# Designing a minibinder against a Bacillaceae phospholipase

Target sequence: MPRKRKDRRIRRPGFCVFPGYRYCGPGCSGPGEPINAVDAACRAHDECYRIKKDYCACDRAFLKRLKKLQTPETQEGRHAHTLYQYMKVQKTFTCF

Starting binder: SADEKFERALEYLAEAFRYARRSRDREKIREYTEKAREVRREMYREGEADGYMLALLESLFRRLEGFL

In silico complex, binder last:
């Protein structure tokens, strides 16, 4: 079986939560610079999970950043709201 | 809208998780999990769910399966 197109780095199982984002979502890990402040918060959260053993603290920090980024007036702010609502539920799991 | 349904599903899932954490009341966990599943089916029927909303909900449903 042939298979490999060796000139590509394929990230098949992951996907990014929002179109154009690079760091928000399972397996959504770049490459490149974050496209906005919400994406940058996602990258920081990914990094926190990778380095720290305290996922609860990572989730709390992420929620704090997302809370400040929420606004109905921009698409970025609406994306922040979606993630904020999701993370409030996830935090109950990681902080339990 | 899809956003409103997503948030409603999340509220039901949050209740299911609270019961799982506090009392382990399987009847209540199942009740709220089923309510969230009904919202997800509604999202499907109306063509409103983007793949990412469904994927986020699915991750939470999978966590709850360990309590049922």

All structures and effects described here come from computational prediction, and real binding may differ.

## Variant 1

What does L10V/R63Q do to the starting binder, our first parent?

Prediction: The modelled interface deteriorates. In binder helix 1, L10 lies against target Q85, Y86 and V89, whereas the shorter valine reaches only V89. In helix 3, Q63 trades arginine's contact with target F93 for a hydrogen bond to Q90. Lost packing at either site could be responsible.

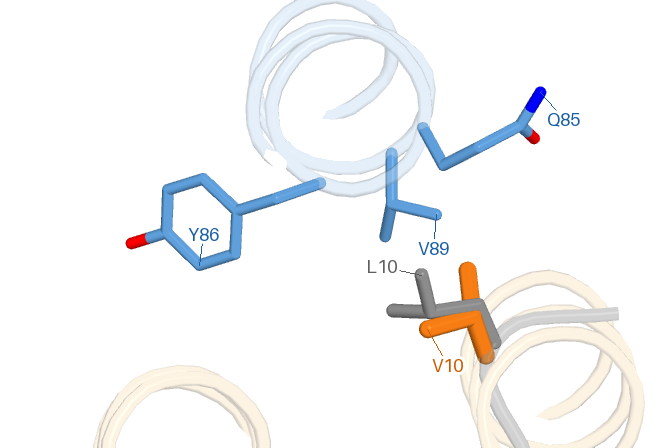
L10V beside target Q85, Y86 and V89, with the old side chain gray, the new one orange and target residues blue. Only one of the repeated predictions is pictured each time, with dashes for its possible hydrogen bonds; the text counts only contacts that most of the models share.

## Variant 2

How does F6S/Y52V/R63I compare with the parent?

Prediction: It is expected to impair binding severely, and no reliable pose emerges. The parent's F6 rests on target T82, Y52 on the loop residues F15, V17 and F18, and R63 on F93. All the replacements are smaller, but their effects cannot be separated.

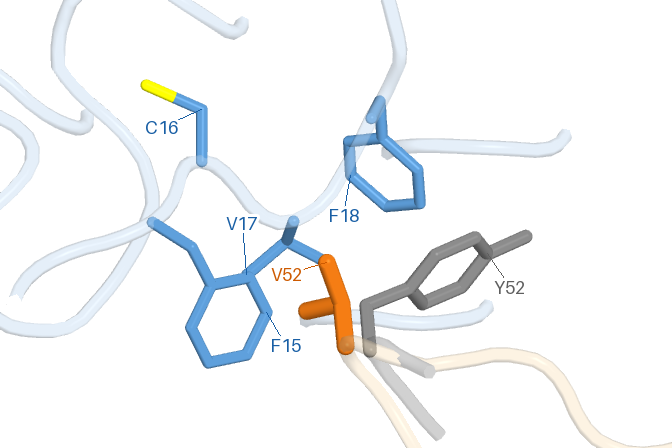
Y52V overlaid on the parent's pose, near target F15, C16, V17 and F18.

## Variant 3

What follows from Y52I/L56V, both in helix 3?

Prediction: The modelled interface deteriorates sharply, leaving the binder's placement uncertain. Isoleucine and valine branch close to the backbone and may fit poorly where Y52 meets the target loop and L56 meets target Y86.

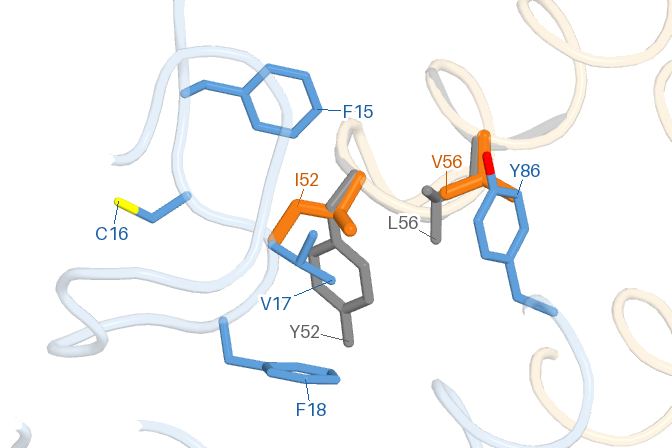
Y52I/L56V superimposed on the parent's pose, with target F15, C16, V17, F18 and Y86.

## Variant 4

What is the effect of A55G/R63E?

Prediction: This pair is predicted to impair binding. Glycine gives up A55's contact with target F15 and may loosen helix 3. E63 still touches target F93, now joined by binder R21, so the lost methyl group is a plausible cause, though the charge reversal may also matter.

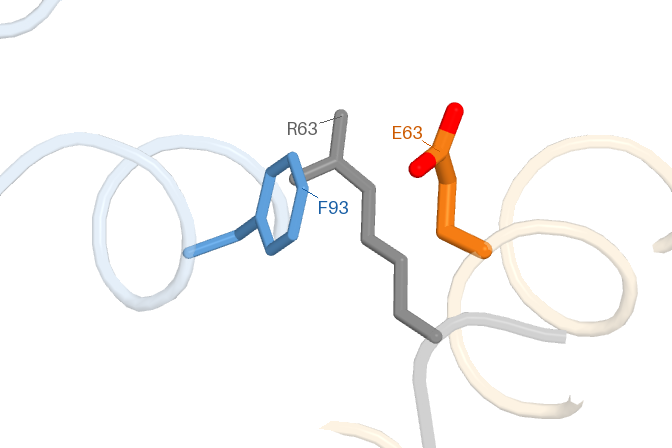
R63E next to target F93.

## Variant 5

How does helix 1 respond to F6H/A14V/R21K?

Prediction: The modelled interface deteriorates greatly, with no dependable pose. In the parent, F6 contacts target T82, A14 grazes V89 and R21 leans on F96. Lysine keeps the positive charge and valine adds little bulk, so the more polar ring at position 6 is a suspect.

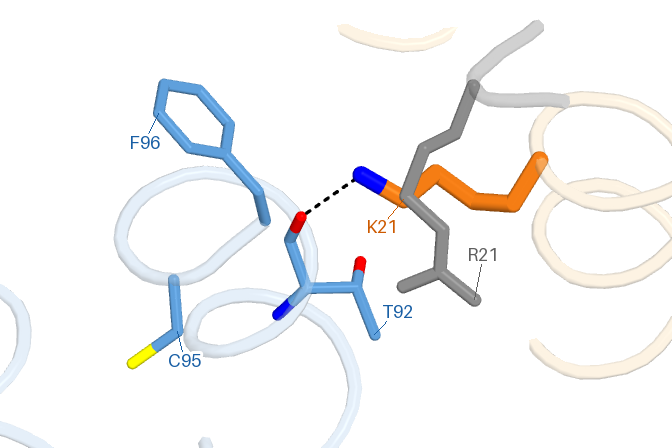
R21K with target T92, C95 and F96.

## Variant 6

What happens with L10N/R63F?

Prediction: Binding is predicted to be heavily impaired, and the binder cannot be placed with confidence. Asparagine puts a polar amide where L10 covers target Q85, Y86 and V89, probably a poor match for that largely nonpolar patch. The rigid ring replacing R63 beside target F93 may contribute.

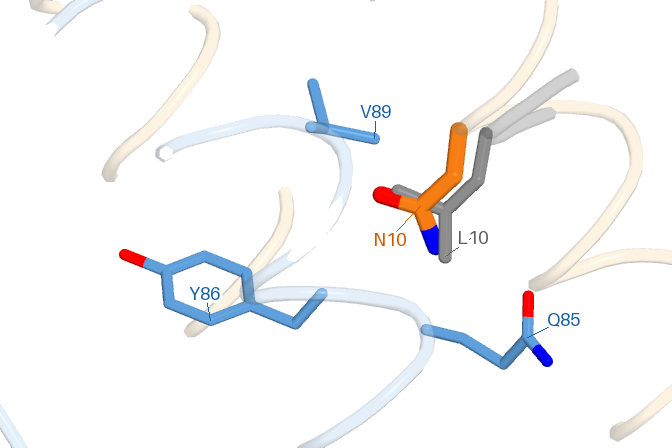
L10N alongside target Q85, Y86 and V89.

## Variant 7

Where does F6L/S59G leave the design?

Prediction: The modelled interface deteriorates, and the pose becomes uncertain. Leucine removes the binder's aromatic ring from target T82, while glycine lacks the hydroxyl with which S59 hydrogen-bonds to target Y86. Either loss, or a more flexible helix 3, could explain the result.

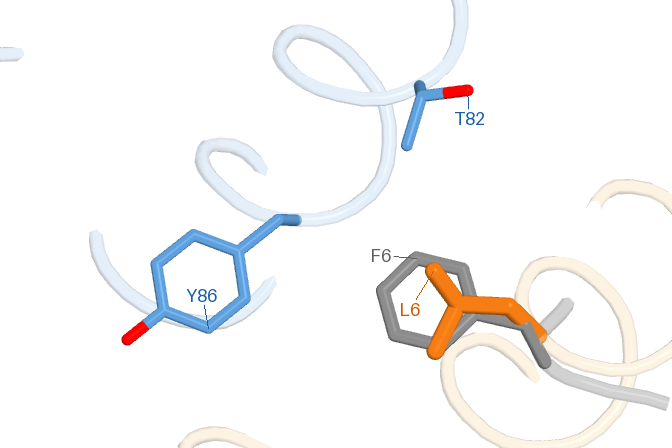
L6, from the F6L substitution, near target T82 and Y86.

## Variant 8

What comes of the neighbouring substitutions A55E/L56N?

Prediction: They are expected to impair binding greatly, with no trustworthy pose. The parent's A55 and L56 face target F15 and Y86, respectively. Burying a charge and an amide against these rings would probably shed bound water with little compensation.

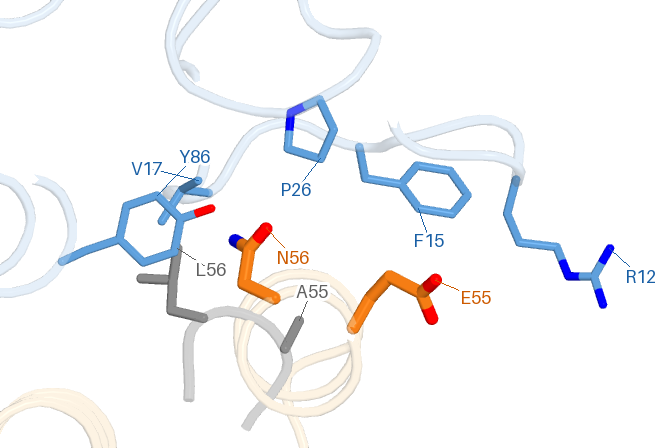
A55E/L56N among target R12, F15, V17, P26 and Y86.

## Variant 9

How does A14V/F17L/R21K fare?

Prediction: Modelled binding is essentially unchanged, and the parent stays. V14 only brushes target V89, and K21 keeps the contact with F96. Binder L17 retains target F93 but exchanges V89 for T92. Binder L60 and L64 gain F93 while L10 loses Y86, so gains and losses may cancel. Tolerance of A14V/R21K here adds to the suspicion of F6H in variant 5.

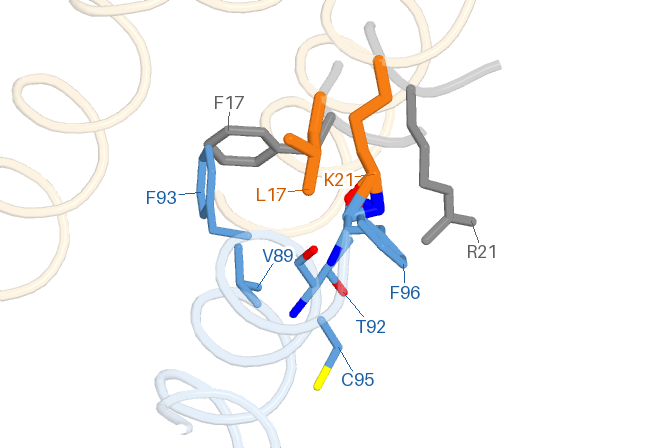
F17L/R21K facing target V89, T92, F93, C95 and F96.

## Variant 10

What does F6H/L10W do near the start of helix 1?

Prediction: The modelled interface deteriorates drastically, and no pose is well supported. Histidine again replaces the nonpolar ring on target T82, and tryptophan may be too bulky for leucine's place against target Q85, Y86 and V89.

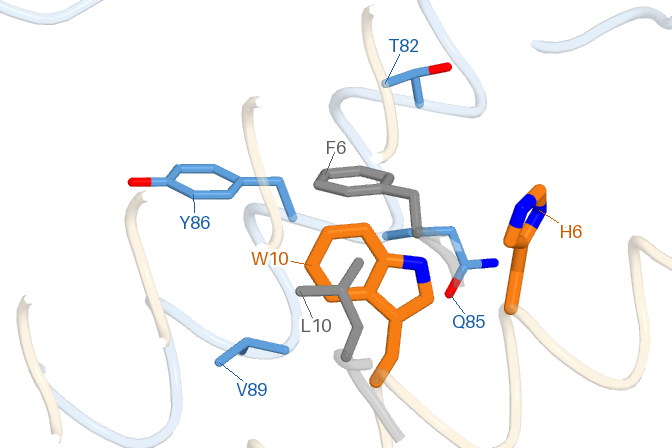
F6H/L10W with target T82, Q85, Y86 and V89.

## Variant 11

What results from R21K/Y52S?

Prediction: The pair is predicted to improve binding greatly and becomes the parent. K21 keeps target F96 and adds both packing against F93 and a hydrogen bond to its backbone. S52 gives up target F15 but still contacts V17 and F18, and hydrogen-bonds to the V17 backbone.

A small hydroxyl side chain may let helix 3 settle against this loop, making a bond unavailable to the valine and isoleucine side chains tried earlier. Neither substitution is tested alone, so the credit cannot be divided.

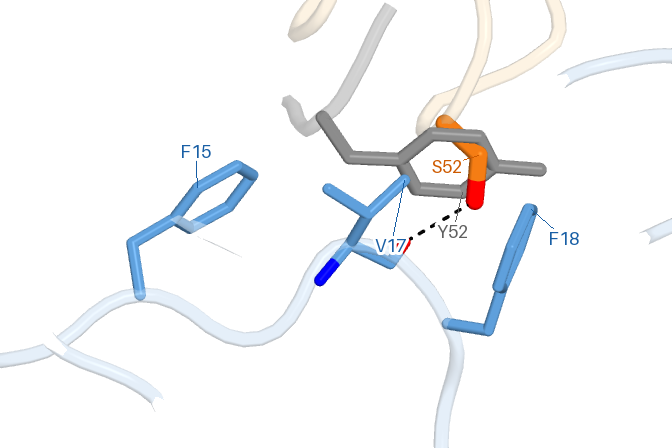
Y52S beside target F15, V17 and F18.

## Variant 12

How does this parent respond to F6Y/L56F?

Prediction: Its modelled interface deteriorates. Y6 adds a hydrogen bond to the backbone of target T82, and F56 reaches target F18, T82 and L83 as well as V17 and Y86. However, binder S52 loses its backbone hydrogen bond and A55 loses target F15. The larger ring at 56 may push the loop away, outweighing the added contacts.

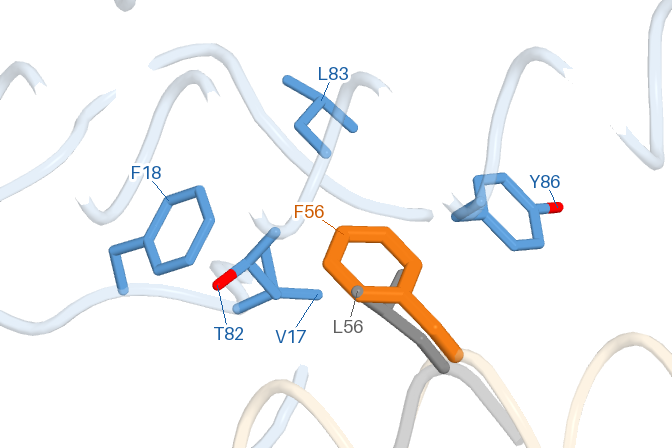
L56F amid target V17, F18, T82, L83 and Y86.

## Variant 13

What is expected of R18Y/K21R/L56I?

Prediction: Modelled binding is severely impaired, with no credible pose. Binder R18 only skims target T92, so its contacts explain little. Restoring arginine at 21 may forfeit lysine's bond to the target F93 backbone, and isoleucine may fit less well than L56 against target V17 and Y86.

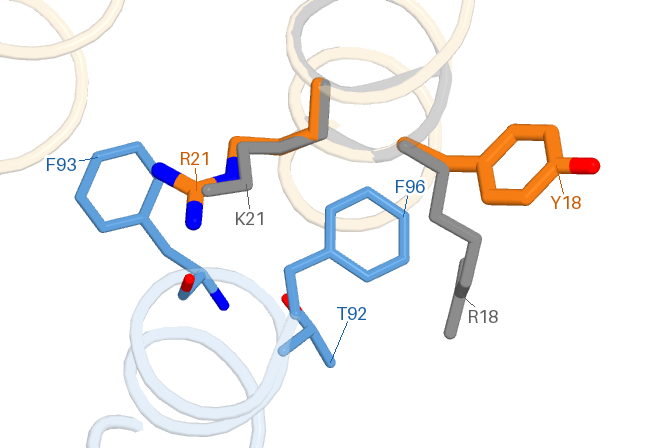
R18Y/K21R laid over the parent's pose, near target T92, F93 and F96.

## Variant 14

What does A55M/S59N/R63K do along helix 3?

Prediction: The modelled interface improves, and this variant is carried forward as the parent. M55 contacts target V17 as well as F15, and binder L56 gains target L83. K63 stays against target F93. N59 only lightly touches target P26 and Y86, so serine's hydrogen bond to Y86 appears dispensable here. Methionine's flexible, nonpolar reach may explain the gain, though it is not tested alone.

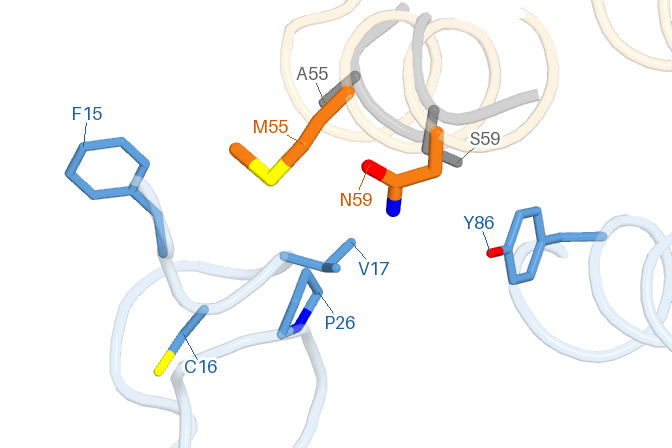
A55M/S59N with target F15, C16, V17, P26 and Y86.

## Variant 15

What follows from F6V/K21E/F67I?

Prediction: These substitutions are predicted to impair binding severely. V6 scarcely reaches target T82, E21 loses the F93 backbone bond and merely grazes T92 and F96, and I67 no longer holds F93. Glutamate cannot donate a hydrogen bond as lysine does, and both other side chains shrink.

The pose shifts: binder M53 picks up target V17 and F18, but L10 loses V89, and S52 loses F18 and its bond to V17.

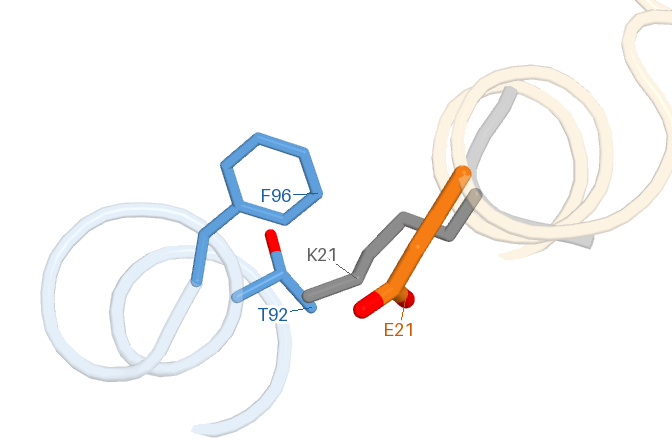
K21E near target T92 and F96, with the parent laid onto the new pose.

## Variant 16

How does L10W/L56M compare with the parent?

Prediction: The modelled interface deteriorates markedly, and the pose is unresolved. Both variants carrying W10 fare badly, consistent with crowding at target Q85, Y86 and V89. Methionine may also reproduce L56's fit against target V17, L83 and Y86 poorly.

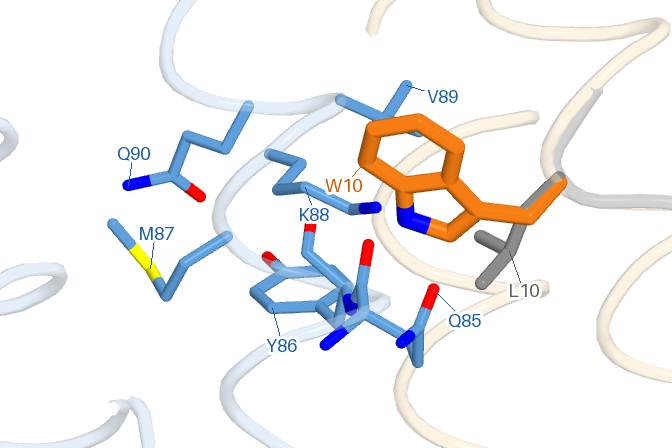
L10W overlaid on the parent's pose, with target Q85, Y86, M87, K88, V89 and Q90.

## Variant 17

What is the effect of E7T/L60I/K63P?

Prediction: Binding is expected to be strongly impaired. T7 loses glutamate's hydrogen bond to target H81 and hardly reaches Q85. I60 keeps target Y86 and V89 and adds F93, but P63 makes only faint contact with F93. Binder F17 also loses target V89, and binder F67 loses F93. Proline may distort helix 3, compounding the lost hydrogen bond.

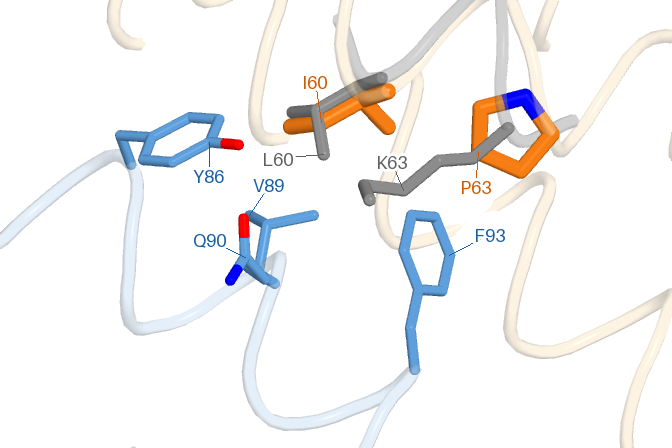
L60I/K63P opposite target Y86, V89, Q90 and F93.

## What this target wants from a binder

The best design is variant 14, carrying R21K/Y52S/A55M/S59N/R63K. It has a confidently modelled interface and is predicted to bind far better than the starting binder.

Final sequence: SADEKFERALEYLAEAFRYAKRSRDREKIREYTEKAREVRREMYREGEADGSMLMLLENLFRKLEGFL

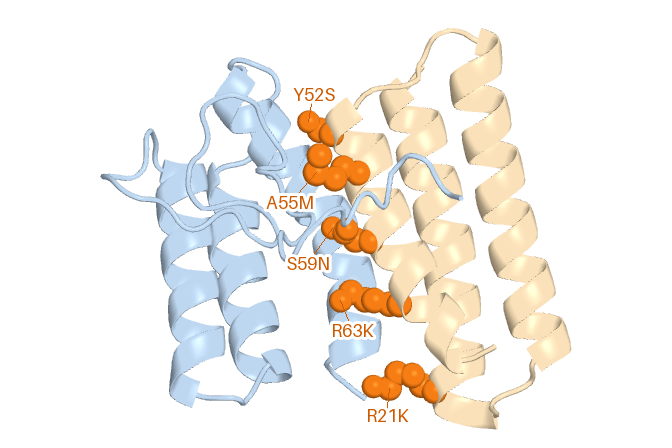
The final complex, with the target pale blue, the binder pale orange and the side chains that differ from the start as orange spheres.

The predictions favor nonpolar cover for the target helix: binder F6 on T82, L10 on Q85, Y86 and V89, L56 on L83 and Y86, and L60 on Y86 and V89. Binder F17, F67 and the long chain of K63 surround target F93, although leucine appears tolerable at 17.

They also favor well-placed hydrogen bonds, from binder E7 to target H81, K21 to the F93 backbone and small S52 to the V17 backbone. Flexible, nonpolar M55 suits the target loop at F15 and V17.

Since substitutions come in groups, the cautions are inferences. The predictions disfavor replacing binder F6, L10 or L56, even with larger side chains, placing valine or isoleucine at 52 or glutamate at 21 or 55, and putting glycine or proline into helix 3.